Minibinder variants against an AraC effector-binding domain-containing protein, one edit at a time

The target is a bacterial AraC effector-binding domain-containing protein.

Target sequence: MVGLATRTTNAAESSPSTAKIPLLWGRFTNEHWSERLEEVGAFGPTIAVYSAYESDVSGRYQLLVGRQVRDSRPVSPPLQIVSAAHGSYLAFRCSGPLPQAVIDGWGDVWAYFARDSAPARAYTFDFEVYPDRGSVEIWVAVREQPAD

Starting minibinder: QNDLDPYLYRIPEGAFPNDPAVRDEGRLVSRLTPEERAELRRRFLDKVAERDPELAEALERRLERAEQ

A model of the two together, with the target as the first chain:
């Protein structure tokens, strides 16, 4: 994955005055990074990648907005790279107008993992896949065993 | 009403969610009912509030905004 990245918390994202993710998406859109990333071999849909978790839902994490690349290669600022996303994932499909659909979708993710029978979140990588304008898929990394 | 059915996938090293080999191997797992959804959202927020009540309020506001 190659794209634009920022580091934030869910607390910061809950207020317009501190939120960083809307600014990242705005930059991605306004500077035409979806097309410009093709120059470095990017393909497929826009994907948002959550990575570098310090802890759980309450900690800091990185968000990268970008596209997939086949081969790892050096990139120049402002671009960053995320690799090594292997593991088991639960994918949640959400539809409706954005960003409301993805925000509500994360609420469903959090509810799902509040069940006693749910697997533990791994807090390694999570994804938002944007296959078109009216939908998003939220991919959440899980440990392969039920929470022990 | 909503599609709350999560699918289980395995992502091999070097792959990402949109790779056809990953997506072709998905398995449906059990879903949330709408009634469970509301209760479990509250349970999640209560767990967050035990350690960080300010964060729990912030997340609740964000979810409420998404619903209009």
């Amino acid at each position: 994955m190659v794209g634009l990245a920022t580091r934030t918390t869910n607390a910061a994202e809950s207020s317009p005055s501190t939120a960083k993710i809307p600014l990242l998406w705005g930059r991605f859109t306004n500077e035409h990074w979806s097309e410009r990333l093709e120059e470095v071999g990017a393909f497929g849909p826009t994907i948002a990648v959550y990575s570098a978790y310090e802890s759980d839902v309450s900690g800091r994490y990185q968000l990268l907005v970008g596209r997939q690349v086949r081969d790892s290669r050096p990139v120049s600022p402002p671009l960053q790279i995320v690799s090594a996303a292997h593991g088991s994932y639960l994918a949640f499909r959400c539809s409706g107008p954005l960003p409301q659909a993805v925000i509500d979708g994360w609420g469903d993710v959090w509810a799902y993992f509040a069940r006693d029978s749910a697997p533990a979140r791994a807090y390694t990588f999570d994804f938002e896949v944007y296959p078109d304008r009216g939908s998003v898929e939220i991919w959440v990394a899980v440990r392969e065993q039920p929470a022990d | 009403q909503n599609d709350l059915d999560p699918y289980l996938y395995r992502i091999p090293e070097g792959a990402f969610p949109n790779d056809p080999a990953v997506r072709d191997e998905g398995r449906l797992v059990s879903r949330l009912t709408p009634e469970e959804r509301a209760e479990l959202r509250r349970r999640f927020l209560d767990k967050v509030a035990e350690r960080d009540p300010e964060l729990a309020e912030a997340l609740e506001r964000r979810l409420e905004r998404a619903e209009q």

Every structure and every effect below is computed, read from how a structure prediction model judged the interface, and no experiment has confirmed any of it.

1. Swap L63N into the template (the best design so far, here the starting one) and the binder ends up a weaker binder, by prediction. L63 sits on helix 3 of the binder, where it packed against the target's I103, G107 and W110. N63 was not placed with any confidence, so its new contacts can't be read. The likely reason is polarity: asparagine is a poor replacement for a greasy side chain in a mostly nonpolar spot. The template stayed as it was.

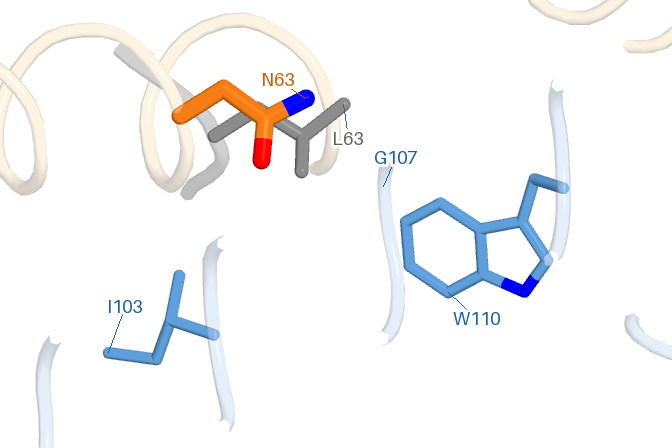
Close-up of L63N, old side chain gray, new one orange and target residues blue, with the target's I103, G107 and W110 drawn. Each close-up shows one of several predicted models, with close polar atoms joined by dashes; some don't hold up in repeat predictions, and the text doesn't count them.

2. By the model's reckoning, the L63P variant was also a weaker binder than the template. This is the same helix 3 position, facing the same I103, G107 and W110 of the target, and again the new residue had no reliable placement. Proline is nonpolar, so polarity can't be the complaint here. It is, however, a well-known helix breaker, and that probably hurt in the middle of a helix. L63 was kept.

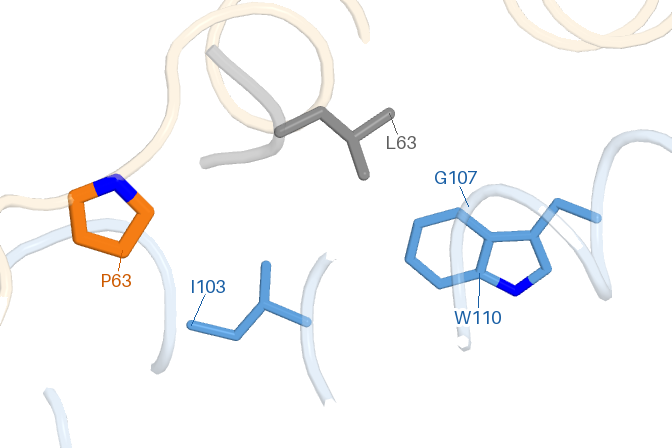
Close-up of L63P, laid onto the earlier design's pose, with the target's I103, G107 and W110 drawn.

3. Grafting L4I onto the template improved its predicted grip on the target. Residue 4 is on the binder's first strand. L4 packed on the target's D108 alone, while I4 packed on both D108 and F92. Elsewhere, the backbones of the binder's S30 and R31 picked up hydrogen bonds to the target's Y112 and R115. The extra nonpolar contact with F92 may account for part of the gain. I4 was carried forward into the new template.

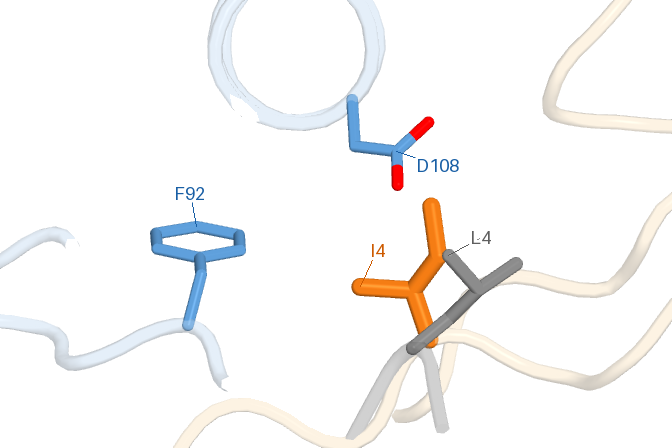
Close-up of L4I, with the target's F92 and D108 drawn.

4. In comparison to the template, the binder carrying P17I showed essentially no change in predicted affinity for the target. P17 lies in the loop after strand 1 and packed on the target's F127, V129 and W139. I17 kept all three and added Q68. Around it, the binder's F16 gave up M1 and F127 for F43 and V69, and N18 lost P45. One nonpolar side chain replaced another, and the gains and losses seem to have roughly cancelled. The edit was not kept.

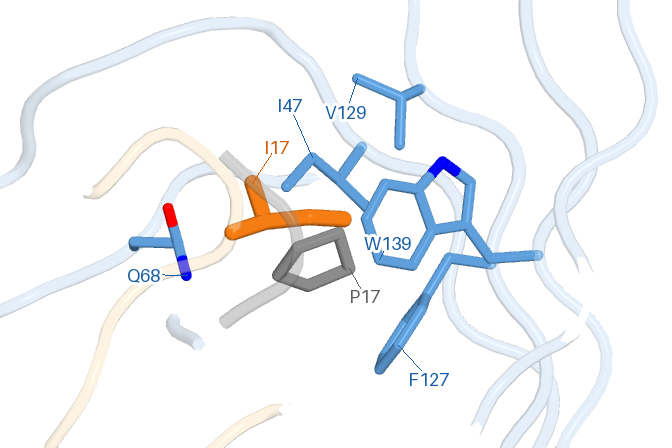
Close-up of P17I, with the target's I47, Q68, F127, V129 and W139 drawn.

5. With R23Y in place, the binder underperformed the template in the prediction. R23, on helix 1, formed a salt bridge with the target's E137, although it also sat near the like-charged R93. Y23 still made a hydrogen bond to E137 and packed on E137 and W139. That looks decent on paper, so the probable cost was charge: tyrosine is neutral and can't pair with a glutamate as arginine does. R23 stayed.

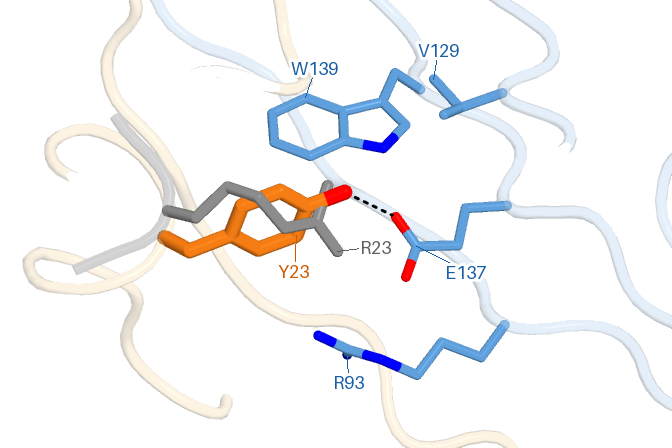
Close-up of R23Y, with the target's R93, V129, E137 and W139 drawn.

6. The L55A edit came out strongly unfavorable for binding, as predicted. L55 is on helix 3 and packed on the target's N10, A11 and S58. The model had no settled position for A55. Alanine is nonpolar too, but much smaller, so the loss was probably one of bulk: too little side chain left to cover that patch. The template was unchanged.

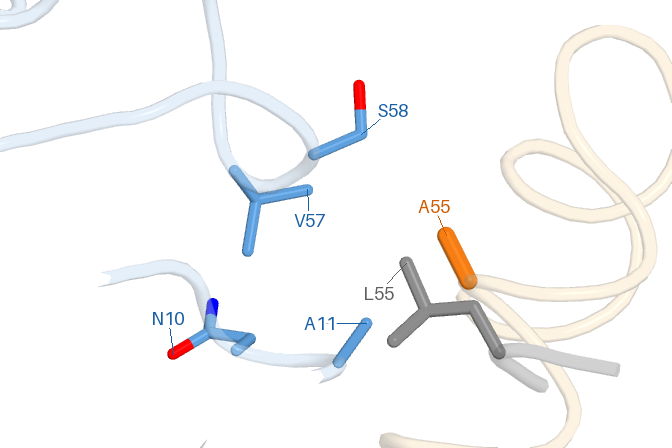
Close-up of L55A, with the target's N10, A11, V57 and S58 drawn.

7. Swap in F44Y and the binder ends up, by prediction, a much weaker binder. F44 sits on helix 2 and packed on the target's V57 and W110. Tyrosine keeps the aromatic ring and adds a hydroxyl, yet the model couldn't place Y44 confidently. A polar group arriving in a nonpolar contact is a plausible cause, though the contacts alone don't explain so large a drop. F44 was retained.

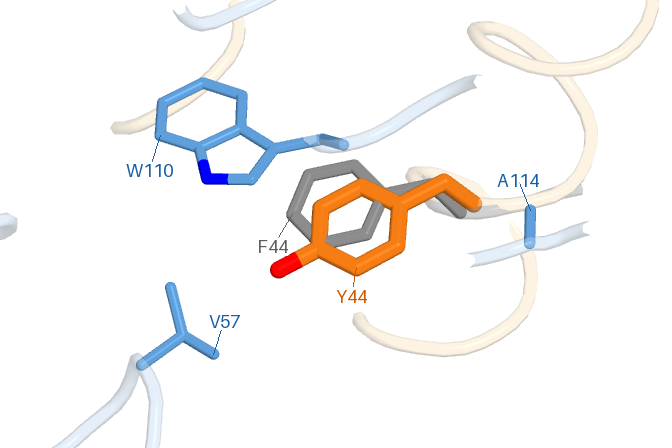
Close-up of F44Y, with the target's V57, W110 and A114 drawn.

8. By the model's reckoning, the R10P variant was a weaker binder than the template. R10, on strand 1, held a salt bridge with the target's E144. P10 had only a faint contact with G87. The binder's E13 did gain packing on the target's H86, which evidently wasn't enough. The simplest inference is that proline, having no charge, left E144 without its partner. R10 remained.

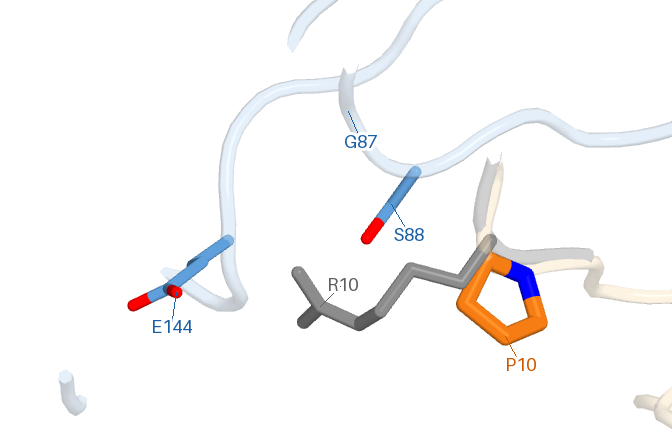
Close-up of R10P, with the target's G87, S88 and E144 drawn.

9. Grafting V48F onto the template greatly loosened its predicted grip on the target. V48 is on helix 2 and had only a marginal contact with the target's V57, so it might look like free space for something larger. F48, however, got no trustworthy placement. Phenylalanine is far bulkier than valine, and there may simply have been no room for it. V48 was kept.

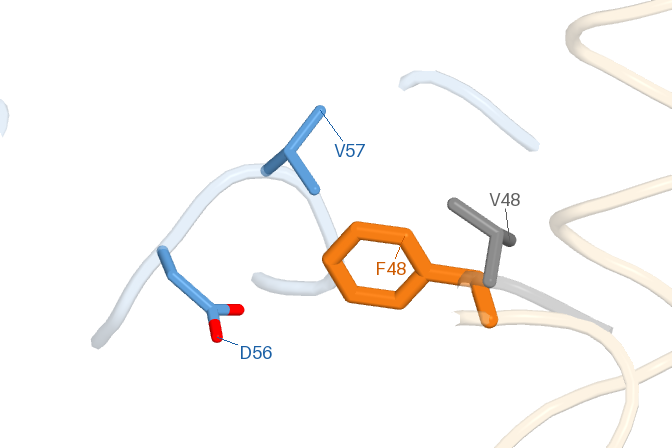
Close-up of V48F, with the target's D56 and V57 drawn.

10. In comparison to the template, the binder carrying R41N and R62L together showed a predicted loss of affinity for the target. On helix 2, R41 had salt bridges with the target's D104 and D108, a side-chain hydrogen bond to D104's backbone and packing on G107. N41 kept only a hydrogen bond to G107's backbone. On helix 3, R62 had been marginal, while L62 packed on N10, E13 and S14. Losing a positive charge beside two aspartates probably mattered, but the pair was never split, so neither edit can be blamed alone. Neither was kept.

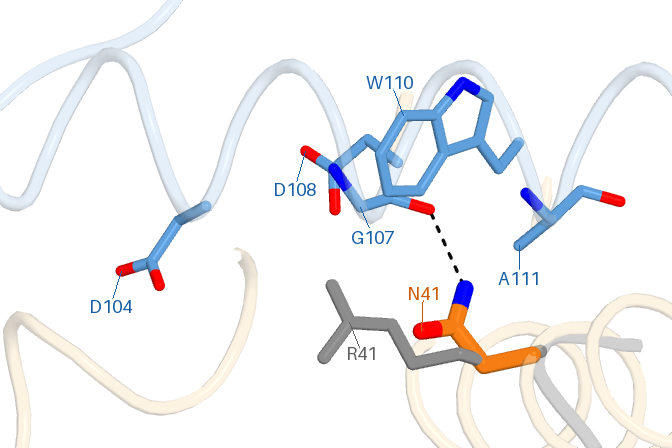
Close-up of R41N, with the target's D104, G107, D108, W110 and A111 drawn.

11. With L40I in place, the binder fell far short of the template in the prediction. L40, on helix 2, packed on the target's A111, A114 and R115. I40 had no dependable pose. Isoleucine is just as nonpolar and the same size, so the difference would have to lie in side-chain shape, with its branch closer to the backbone. That is a tentative reading. L40 stayed.

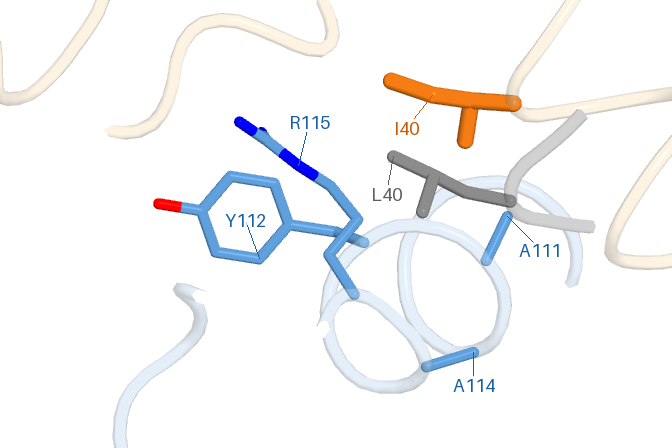
Close-up of L40I, with the target's A111, Y112, A114 and R115 drawn.

12. The R31F edit was predicted to be strongly unfavorable for binding. Residue 31 is on strand 2, and its recorded contact was a hydrogen bond from its backbone to the target's R115. F31 wasn't confidently positioned. Since the old contact didn't use the arginine side chain, the contacts don't explain why changing that side chain cost so much. The template kept R31.

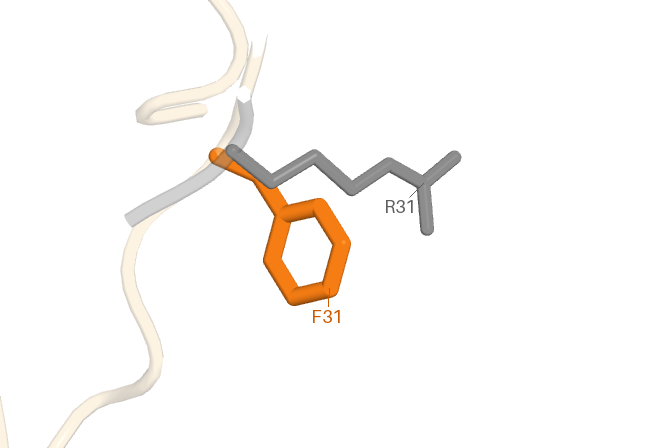
Close-up of R31F, with no target residue close enough to be drawn.

13. Swap in L55R and the binder ends up a much weaker binder, again by prediction. This is the helix 3 position that packed on the target's N10, A11 and S58. R55 is large, so lack of bulk is not the issue this time, but the model still couldn't settle its pose. Putting a charge where a nonpolar side chain had packed is the likely problem. L55 was retained.

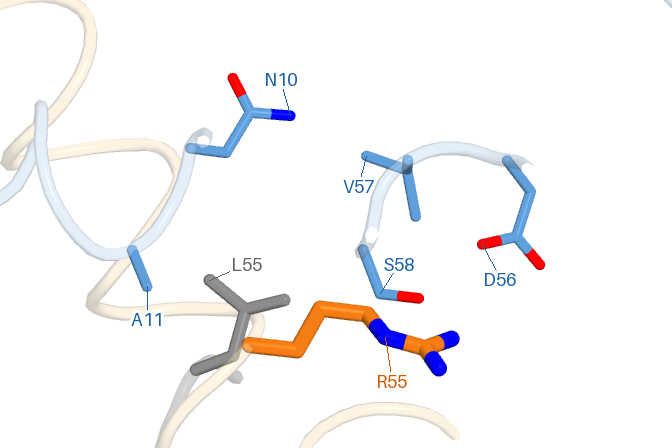
Close-up of L55R, laid onto the earlier design's pose, with the target's N10, A11, V57, S58 and D56 drawn.

14. By the model's reckoning, the variant with P6I and N18D was a far stronger binder than the template. On strand 1, P6 packed on the target's F92 and Y112, and I6 added L90. In the loop, N18 packed on P45, and D18 kept that while gaining a hydrogen bond to Q68. There were losses too: I4 let go of F92, L32 of A111, and S30 exchanged its backbone bond to Y112 for a hydrogen bond to R115. More nonpolar contact at 6 and a new polar one at 18 both fit the gain, but the edits came together and can't be ranked. Both went into the new template, alongside I4.

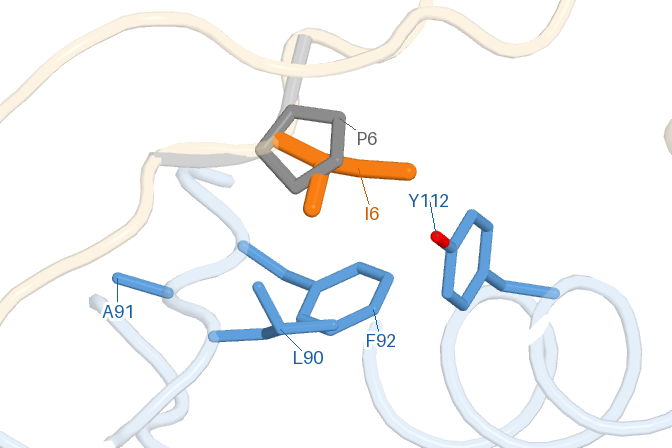
Close-up of P6I, with the target's L90, A91, F92 and Y112 drawn.

15. Grafting I11V and P17T onto the template loosened its predicted grip on the target. On strand 1, V11 kept the backbone pairing with the target's G87 and the packing on Y89, but lost W139. In the loop, T17 held on to F127, V129 and W139. Next door, D18 lost both P45 and Q68. Valine is smaller than isoleucine, which could explain the missing W139 contact, but the two edits' effects weren't separated. Neither was carried forward.

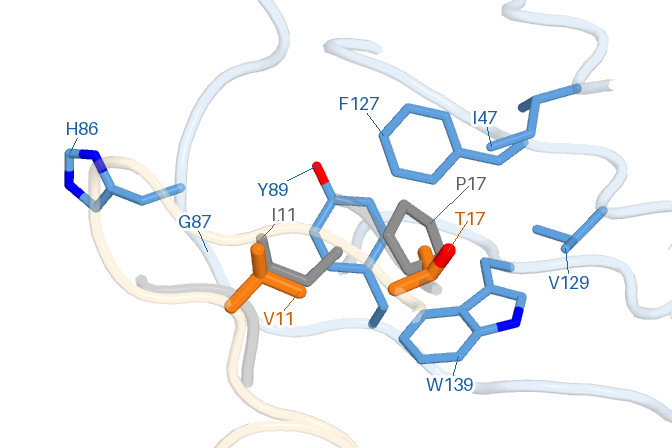
Close-up of I11V and P17T, with the target's I47, H86, G87, Y89, F127, V129 and W139 drawn.

16. In comparison to the template, the binder carrying V29I showed a predicted loss of affinity for the target. V29, on strand 2, had only a slight contact with the target's L90, and I29 packed on it properly. The one recorded loss was L55's packing on N10, over on helix 3. A larger nonpolar side chain gaining a nonpolar neighbor should look good, so the contacts don't really explain this result. V29 stayed.

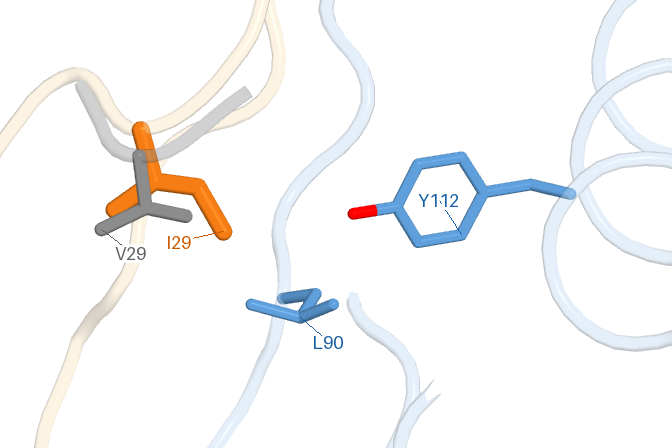
Close-up of V29I, with the target's L90 and Y112 drawn.

17. With D18T and A66V in place, the binder underperformed the template, as modelled. T18 kept both loop contacts, packing on the target's P45 and hydrogen bonding to Q68. On helix 3, V66 kept I103 and D104 but lost Q100, and I4 lost D108. Threonine lacks aspartate's charge and valine is bulkier than alanine, and either could matter. Nothing here tells them apart. Both edits were dropped.

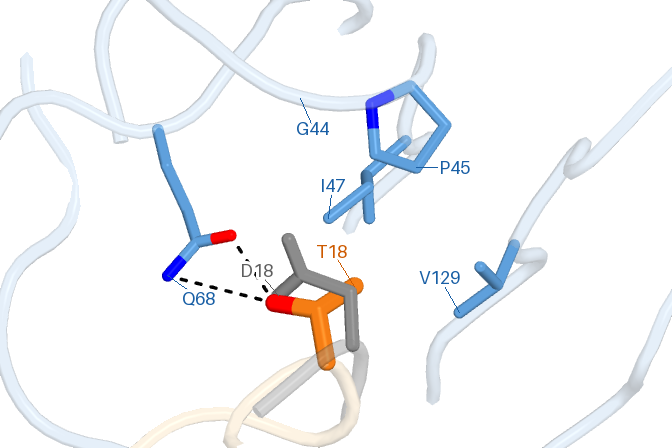
Close-up of D18T, with the target's G44, P45, I47, Q68 and V129 drawn.

18. The R31Y and E36R pair was predicted to be unfavorable for binding. On strand 2, Y31 lost the backbone hydrogen bond to the target's R115 and was left with a glancing contact. On helix 2, E36 had a salt bridge with that same R115, and R36 put a like charge near it instead. Trading attraction for repulsion is a sensible suspect, though the edits were only tried together. The template was unchanged.

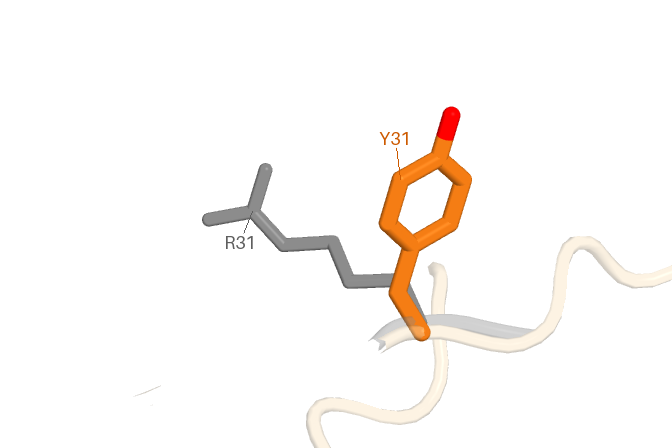
Close-up of R31Y, with no target residue close enough to be drawn.

19. Swap in L40M and the binder ends up, by prediction, a weaker binder. M40 still packed on the target's A111 and R115, but took Y112 in place of A114. Around R115, the bonds from S30 and R31 and the salt bridge from E36 all disappeared, despite new contacts from D5, F44 and K47. Methionine is nonpolar but more flexible than leucine, which may have disturbed this corner. L40 was kept.

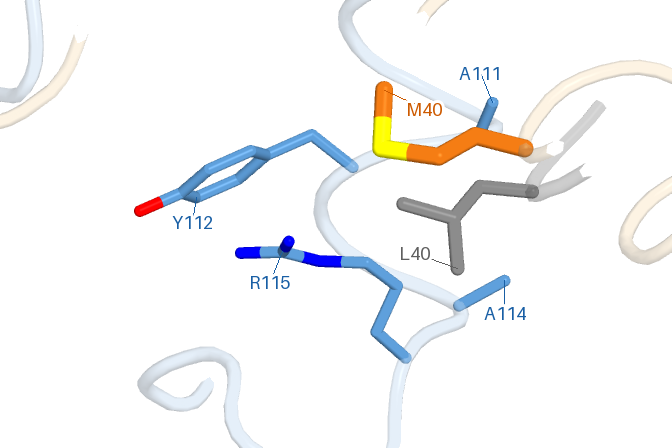
Close-up of L40M, with the target's A111, Y112, A114 and R115 drawn.

The best design overall is therefore the start plus L4I, P6I and N18D, predicted to bind far more strongly than the starting binder.

Final minibinder: QNDIDIYLYRIPEGAFPDDPAVRDEGRLVSRLTPEERAELRRRFLDKVAERDPELAEALERRLERAEQ

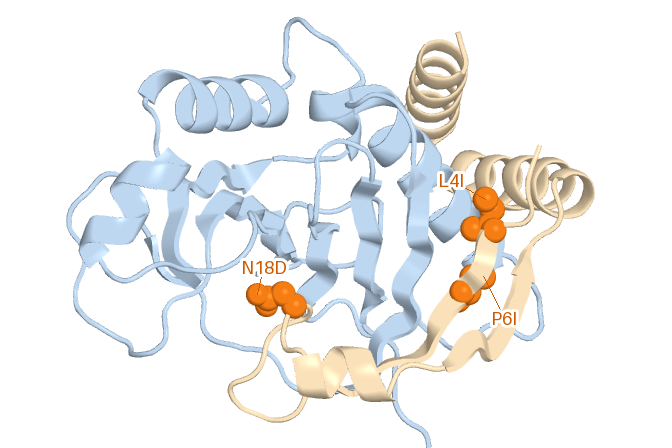
The whole final complex, target pale blue and binder pale orange, with the side chains that differ from the start as orange spheres.

So what does this target want from a binder, going by the predictions? On strand 1, they favor isoleucine at 4 and probably at 6, facing the target's F92, L90, Y112 and D108, with the doubt that P6I was only tried alongside N18D. R10 should stay positive for E144. I11 is best left alone, though its smaller replacement was tested only in a pair. In the loop, 17 tolerates isoleucine, and aspartate at 18 looks sensible near P45 and Q68.

On the helices, keep leucine at 40, 55 and 63. Position 40 rejected even close nonpolar relatives, 55 rejected both a small side chain and a charged one, and 63 rejected a polar residue and a proline. Keep phenylalanine at 44, and don't enlarge V48 or V29.

For charge, keep R23 for E137. Arginine at 41 suits D104 and D108, and glutamate at 36 suits R115, but both were tested only in pairs. R31 is worth keeping too, even though the reason is unclear. Above all, avoid polar or charged groups in the nonpolar helix contacts, and don't assume that an added contact means a better binder: R23Y and V29I both gained packing and were still predicted to be worse.